Side-chain replacements in a nanobody directed at a Uma2 family endonuclease

The target is a Uma2 family endonuclease from Cyanophyceae.

Target sequence: GEDVNGRFVETLAEESLVPIYPLGSTTFKRPQLSGAEPDECFYIDNIEAVRGKKRLDLNEDPAPDLVIEIDVTSSSQNRLQVYADLGVAEVWVYNGESLVIQQLQNGTYITSPTSQFFPNLPILEIAIFLQQAGQTDYLELVKAFRNWVRSQLKK

Starting nanobody, numbered sequentially along the chain: QVQLVESGGGLVQAGGSLRLSCAASGFTFSIRIMHWYRQAPGKEREWVAAIRGDVGIPHYADSVKGRFTISRDNAKNTVYLQMNSLKPEDTAVYYCNVNVYTRVLGRTEYWGQGTQVTVSA

This is the structural model for those sequences.
């Protein structure tokens, strides 16, 4: 479940030549995210501010650039407000069927058809692969996803 | 085309202050994290500060924390670095930096040409 989401973002970054610094939810020292812990988070533009730090304190360190949420409960809306207050630039929310991209603009999230970090890829179509998690062999799913990413970048 | 133009450098005595500016164009400034870096003669370029786009949340390298303040004006597409309590070790060329993401080029990193800051003892 959660491993597939992180693996997909890493695959996107590798194929797109976008540097990322992935962090699990247990990396943070402070409980600012404890009631809204993301399933995966990544630093993309703010890597230098966090480079080499084993643990982060969101009172002093930047929030992640990208957060991935798997929305299996109604509490995801509360998490979005926490992320907006922290300044998380983009949130991907997967509800088991579809993927929504939320981009921070003027202190609130606006739904977007595209990612600001992967503008040359149809990120919402990743939902097709996410729906296969747990239904298809993990490694075969990741391989299929990578091939799909490569095919999209050749366009 | 993306352009970053730094200004405000100069010669100042230790303990003094300078304010650097970086005028930006050719991308959606308000959503991009803006960075300052510096490079002293014979040393590697080092990161100094960053400021996030929408809310303007700043972050600093330990060596400048408490002395430097990064800020931005999204209406003018300009990022600033207020440098107080300057030390001779702050002597460097200061560079503005941004990563821009486009459909055609993907991620591209841009640098200004730099502005010299010299702090005399």
């Amino acid at each position: 479940g959660e491993d597939v989401n992180g693996r997909f973002v890493e695959t996107l970054a590798e194929e797109s030549l976008v540097p990322i610094y992935p962090l699990g939810s247990t990396t943070f020292k402070r409980p600012q995210l404890s009631g809204a812990e993301p399933d995966e988070c990544f630093y993309i533009d703010n890597i230098e501010a966090v480079r080499g730090k084993k643990r982060l304190d969101l009172n002093e360190d930047p929030a992640p650039d990208l957060v991935i949420e798997i929305d299996v409960t109604s509490s995801s809306q509360n998490r979005l407000q926490v992320y907006a207050d922290l300044g998380v630039a983009e949130v991907w929310v997967y509800n088991g069927e579809s993927l929504v991209i939320q981009q921070l603009q003027n202190g609130t999230y606006i739904t977007s058809p595209t990612s600001q970090f992967f503008p040359n890829l149809p990120i919402l179509e990743i939902a097709i692969f996410l729906q296969q998690a747990g239904q298809t062999d993990y490694l075969e799913l990741v391989k299929a996803f990578r091939n799909w990413v490569r095919s999209q970048l050749k366009k | 085309q993306v352009q970053l133009v730094e200004s405000g450098g100069g010669l100042v005595q230790a303990g003094g202050s300078l304010r650097l500016s970086c005028a930006a164009s050719g991308f959606t400034f308000s959503i991009r994290i803006m960075h300052w870096y510096r490079q002293a003669p014979g040393k590697e370029r080092e990161w100094v500060a960053a400021i996030r786009g929408d809310v303007g949340i700043p972050h600093y390298a330990d060596s400048v924390k408490g002395r430097f303040t990064i800020s931005r004006d999204n209406a003018k597409n300009t990022v600033y670095l207020q440098m107080n309590s300057l030390k001779p070790e702050d002597t460097a060329v200061y560079y503005c930096n941004v990563n821009v993401y486009t459909r055609v080029l993907g991620r591209t990193e841009y640098w200004g040409q730099g502005t010299q800051v010299t702090v005399s003892a």

All structures are computed rather than measured, so every effect on binding is a prediction.

The first variant combines I33V in CDR1 with T102D in CDR3. Binder I33 rests against target D45 and N46, while T102 only grazes target P119. The sequence containing both replacements is predicted to bind more tightly and becomes the working design. V33 and D102 keep the same partners, but elsewhere binder Y101 gains contact with target I44 and binder D54 loses contact with target Q105. The smaller valine may let the loops settle differently, although the effects of the two replacements cannot be separated.

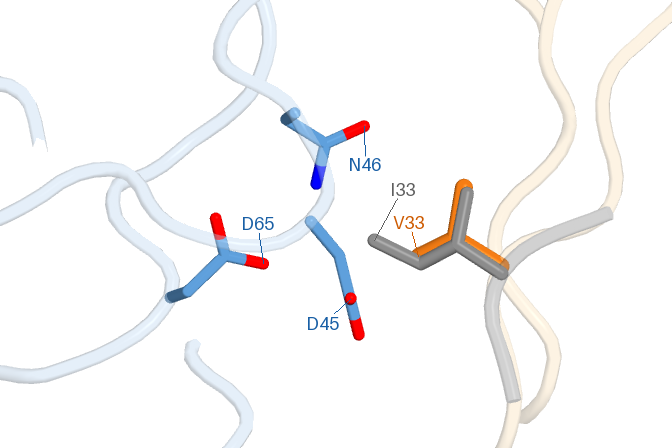
I33V beside target D45, N46 and D65, with the old side chain gray, the new one orange and target residues blue. Only one of the repeated predictions is pictured each time, with dashes for its possible hydrogen bonds; the text counts only contacts that most of the models share.

R52D and V55G both alter CDR2. In the working design, R52 hydrogen-bonds to the backbone of target G87, and V55 has no lasting partner. Carrying this pair, the binder is expected to bind better, and both replacements are carried forward. D52 hydrogen-bonds to target N46, while G55 makes no steady contact. Binder D54 regains target Q105, and binder H59 loses its contacts with target E60 and D61. Removing the long arginine or adding a flexible glycine may ease the fit of the loop.

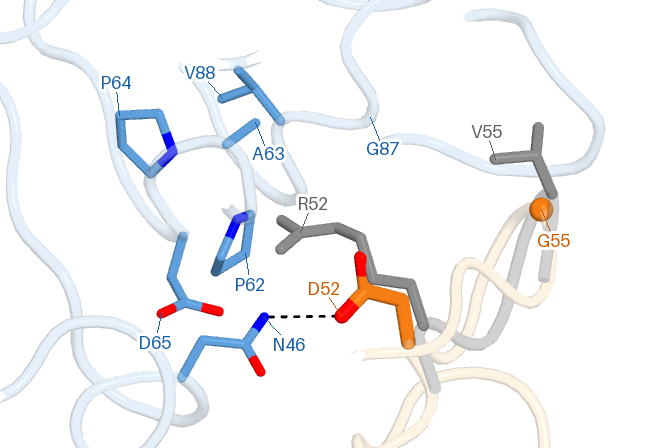
R52D and V55G, with target residues including N46, D65 and G87.

R32T and Y101N change two residues that meet target D45. Binder R32, in CDR1, forms a salt bridge with it and hydrogen-bonds to target Q116. Binder Y101, in CDR3, hydrogen-bonds to it and lies against target V18, I44, F117 and P119. Relative to the working design, the pair makes the nanobody a far poorer predicted binder and is dropped. No reliable bound arrangement emerges, plausibly because a charge pair and a large aromatic surface disappear together.

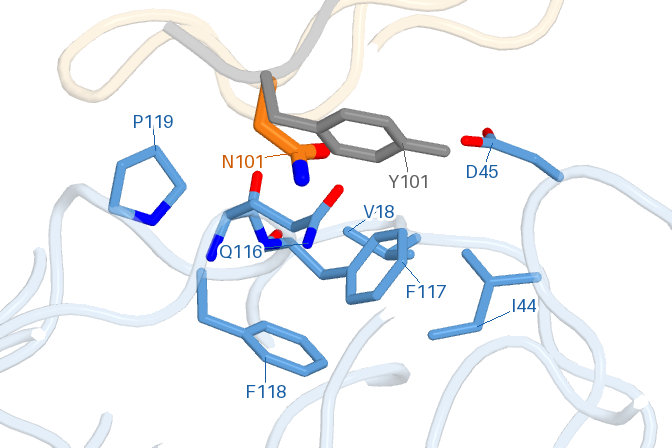
Y101N laid onto the working design's pose, near target V18, I44, D45 and F117.

R32G and Y101T replace the same salt-bridging arginine and packed tyrosine. This variant shows a large loss in computed affinity and is not kept. It cannot be placed on the target with confidence. Glycine has no side chain to offer target D45, and threonine is probably too short to put its hydroxyl where tyrosine does.

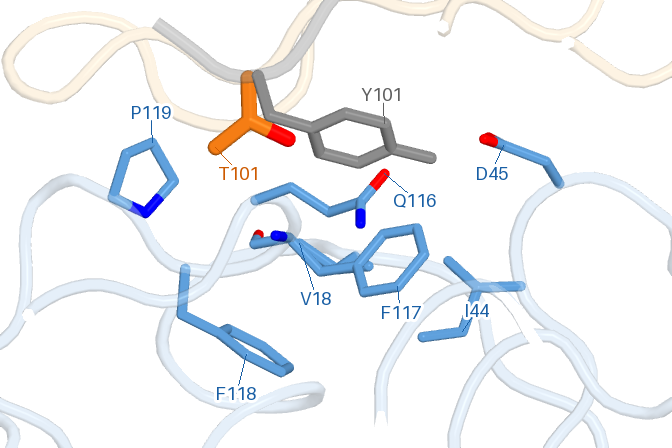
Y101T superimposed on the working design's pose, near target I44, D45, F117 and P119.

D102H and R103Y are neighbors in CDR3, where D102 brushes target P119 and N120, and R103 leans on P119. Given these replacements, the binder will likely bind about as before, so the working design stands. H102 grazes target P119, while Y103 contacts P119 and N120 and makes a backbone hydrogen bond to N120. The added contacts bring no evident benefit, perhaps because they lie at the edge of the interface.

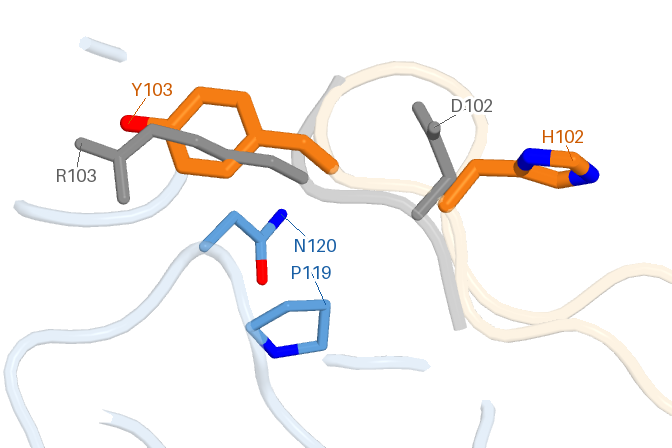
R103Y and D102H beside target P119 and N120.

I57F and Y101W enlarge two side chains. I57, in CDR2, lightly touches target L86, and Y101 spans target D45 and the nonpolar patch around F117. With these replacements, the binder is predicted to engage the target much less readily, and neither is retained. The modeled complex is too uncertain to assign contacts. Tryptophan may not reproduce the fit and hydrogen bond of tyrosine, or phenylalanine may crowd position 57.

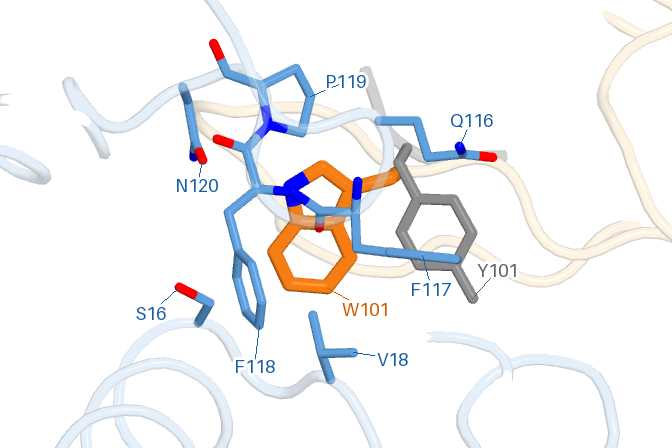
Y101W laid onto the working design's pose, with target V18, F117 and P119.

V33E and D52S affect two partners of target N46. Binder V33 sits against it and target D45, and binder D52 hydrogen-bonds to it. The sequence containing this pair is predicted to bind far more loosely and is set aside. No dependable pose is found. A glutamate beside target D45 would likely be repelled, although the serine may also contribute.

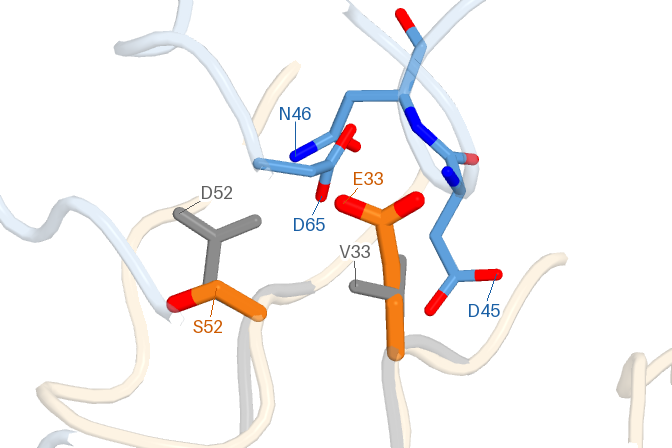
V33E and D52S overlaid on the working design's pose, near target D45, N46 and D65.

I31L in CDR1 and I57L in CDR2 replace isoleucines that just reach target Q116 and L86, respectively. Carrying both leucines, the binder is expected to bind much like the working design, which is retained. L31 still grazes target Q116, and L57 skims target L86 and G87. Such marginal contacts seem indifferent to branching when size and nonpolar character are preserved.

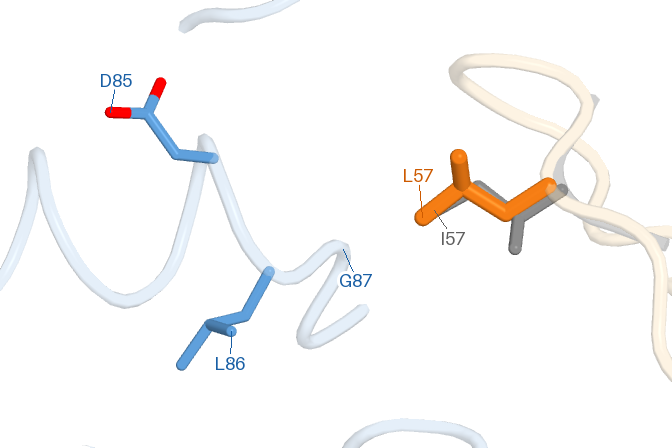
I57L beside target D85, L86 and G87.

N99P and D102S lie on either side of binder Y101 in CDR3. N99 makes slight contact with target D45, as D102 does with target P119 and N120. Relative to the working design, they yield a much poorer binder in the prediction and are discarded. The variant has no trustworthy pose, and the light original contacts do not explain the loss. Proline restricts the backbone and removes an amide hydrogen, so it may distort the loop that presents Y101.

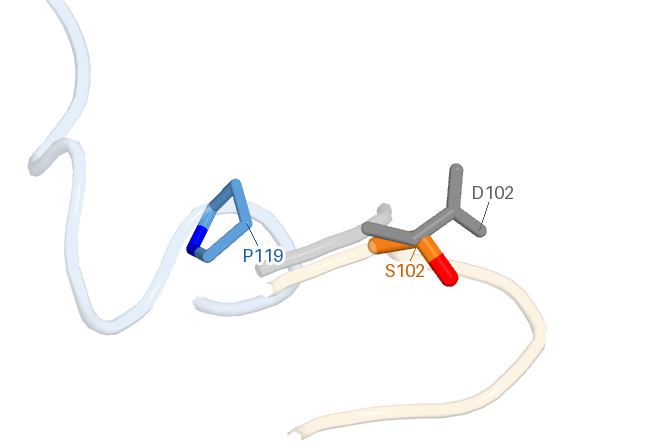
D102S laid onto the working design's pose, next to target P119.

R32K and R107E replace two arginines. R32 pairs with target D45 and hydrogen-bonds to target Q116, while R107, in CDR3, lies along target V18 and P19. The computed result is a large drop in affinity, and the working design is unchanged. No new contacts can be assigned reliably. Lysine keeps the charge but may miss the hydrogen-bond geometry of arginine, and glutamate offers less packing surface while adding negative charge in the vicinity of target D45.

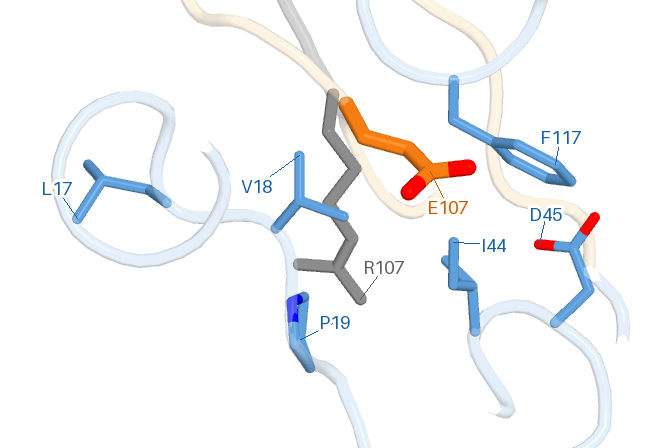
R107E superimposed on the working design's pose, with target V18, P19 and D45.

D54G is paired with R103K. In CDR2, D54 contacts target L104, Q105 and N106 and hydrogen-bonds to the backbone of N106 and G107, while R103 rests on target P119. If the binder receives both, it will likely bind about as well, and they are not adopted. G54 bonds to target N106 and G107 backbone to backbone, and K103 stays on P119. Binder I31 gains target Q105, and binder V33 loses target N46. Main-chain bonding appears able to hold this turn without the aspartate side chain.

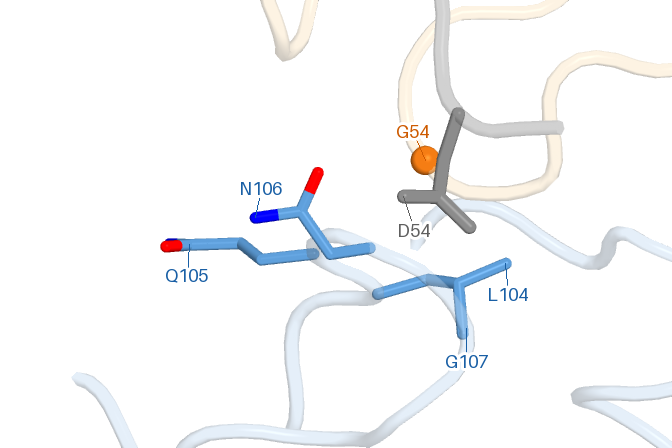
D54G beside target L104, Q105, N106 and G107.

D54Y and R107L replace the aspartate at the target's L104 to G107 turn and the arginine on target V18 and P19. So modified, the binder is predicted to bind much less readily, and the pair is dropped. Its position on the target is unresolved. Tyrosine may be too bulky for the turn, or leucine may lack the reach and charge of arginine.

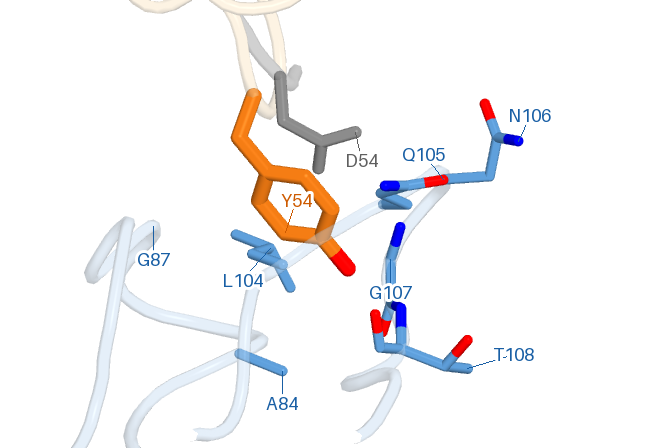
D54Y overlaid on the working design's pose, near target L104, Q105, N106 and G107.

H35I and Y101M each replace a hydrogen-bond partner of target D45. H35, in CDR1, bonds to its backbone, and Y101 also covers the adjoining nonpolar patch. The sequence containing them has far looser predicted binding and is not carried forward. No convincing complex is obtained. Neither new side chain can supply those hydrogen bonds, which suggests that nonpolar character alone is insufficient here.

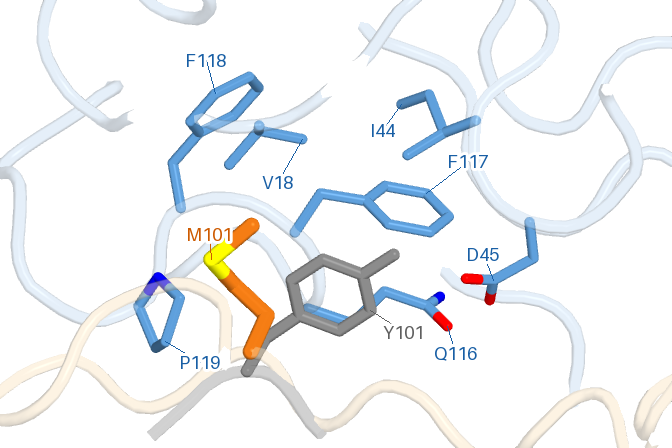
Y101M laid onto the working design's pose, with target V18, I44, D45 and F117.

D54Q and R107I again alter the residues facing the target's N106 turn and its V18 and P19. Carrying them, the binder is expected to bind far worse than the working design, which stays in place. The pose is too uncertain to interpret. Every variant lacking R107 so far has a large predicted loss, hinting that the arginine matters, but the longer side chain at position 54 could also be responsible.

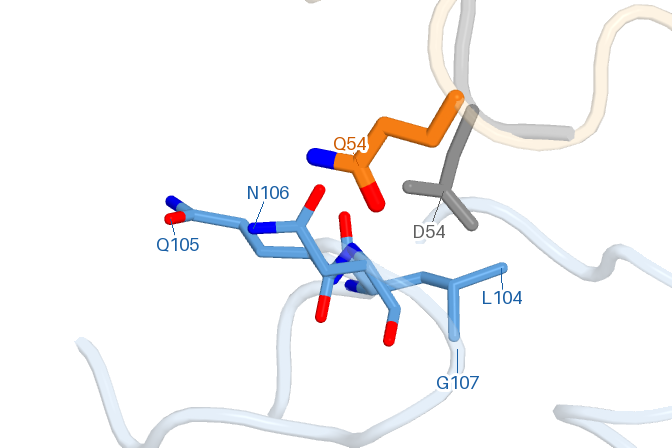
D54Q superimposed on the working design's pose, beside target L104 through G107.

D52Q and R103E replace the aspartate bonded to target N46 and the arginine resting on target P119. Relative to the working design, they give a roughly equivalent predicted binder and are not adopted. Q52 only brushes target N46, P62 and G87, and E103 still contacts P119. Binder V33 loses target N46, and binder Y101 loses target V18. The hydrogen bond at position 52 therefore seems dispensable, and charge at position 103 appears to matter little.

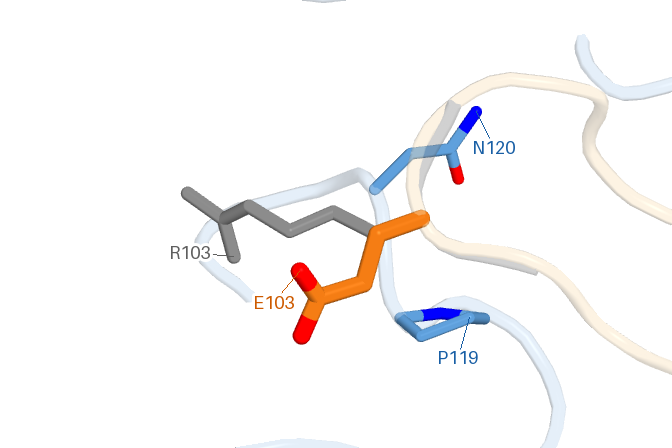
R103E beside target P119 and N120.

I57W and D102A change two lightly engaged residues, I57 near target L86 and D102 near target P119 and N120. This variant shows a large loss in modeled affinity and is rejected. It yields no credible pose, and the sparse original contacts offer little explanation. Crowding by a large ring at position 57 would fit the phenylalanine and leucine variants too, but an effect of the alanine is not excluded.

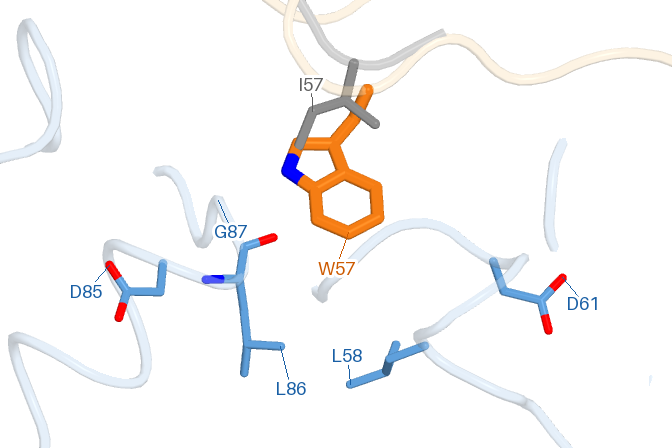
I57W overlaid on the working design's pose, near target L58, D61 and L86.

V33K and R103Y replace the valine against target D45 and N46 and the arginine on target P119. Given both, the binder is expected to bind far worse, so neither is kept. No bound arrangement is predicted with confidence. Because R103Y is tolerated alongside D102H, lysine is the likelier cause. Variants with either charge at position 33 fare badly, suggesting that the site has little room for a long, charged side chain, even one complementary to target D45.

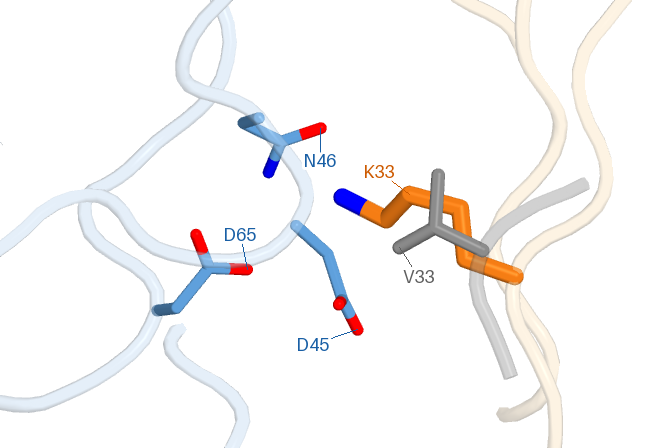
V33K beside target D45, N46 and D65.

The best design overall carries I33V, R52D, V55G and T102D. It is predicted to bind far better than the starting nanobody, and its interface is modeled with moderate confidence.

Final sequence: QVQLVESGGGLVQAGGSLRLSCAASGFTFSIRVMHWYRQAPGKEREWVAAIDGDGGIPHYADSVKGRFTISRDNAKNTVYLQMNSLKPEDTAVYYCNVNVYDRVLGRTEYWGQGTQVTVSA

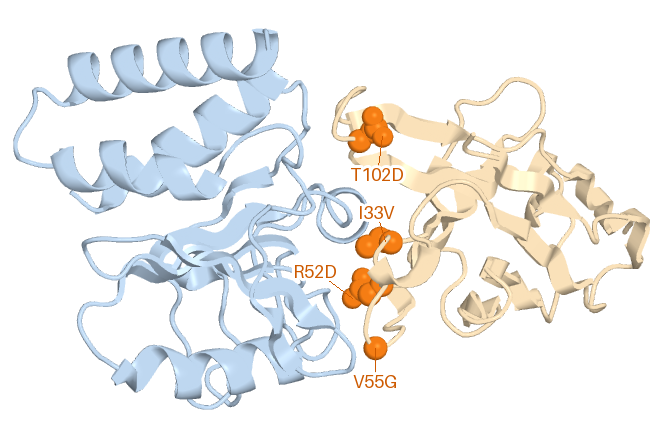
The whole final complex, with the target pale blue, the binder pale orange and side chains that differ from the start as orange spheres.

The predictions favor a binder organized around target D45, with arginine at position 32 for the salt bridge, a small nonpolar residue at 33 and histidine at 35 for the backbone hydrogen bond. Tyrosine at 101 adds a further hydrogen bond while covering target V18, I44, F117 and P119, and arginine at 107 extends the packing to target P19. Binder W47 and H59, which are never varied, support the interface around target A49. Since all replacements come in pairs, these individual preferences remain inferences.

In CDR2, the predictions favor aspartate or glutamine at 52 together with glycine at 55, and aspartate or glycine at 54 against the target's N106 turn. Binder position 103 accepts either charge or an aromatic ring without a clear gain. The changes to avoid are those that accompany large predicted losses: replacing binder R32, H35, Y101 or R107, placing a long charged residue at 33, enlarging 54, putting an aromatic ring at 57, or introducing proline at 99.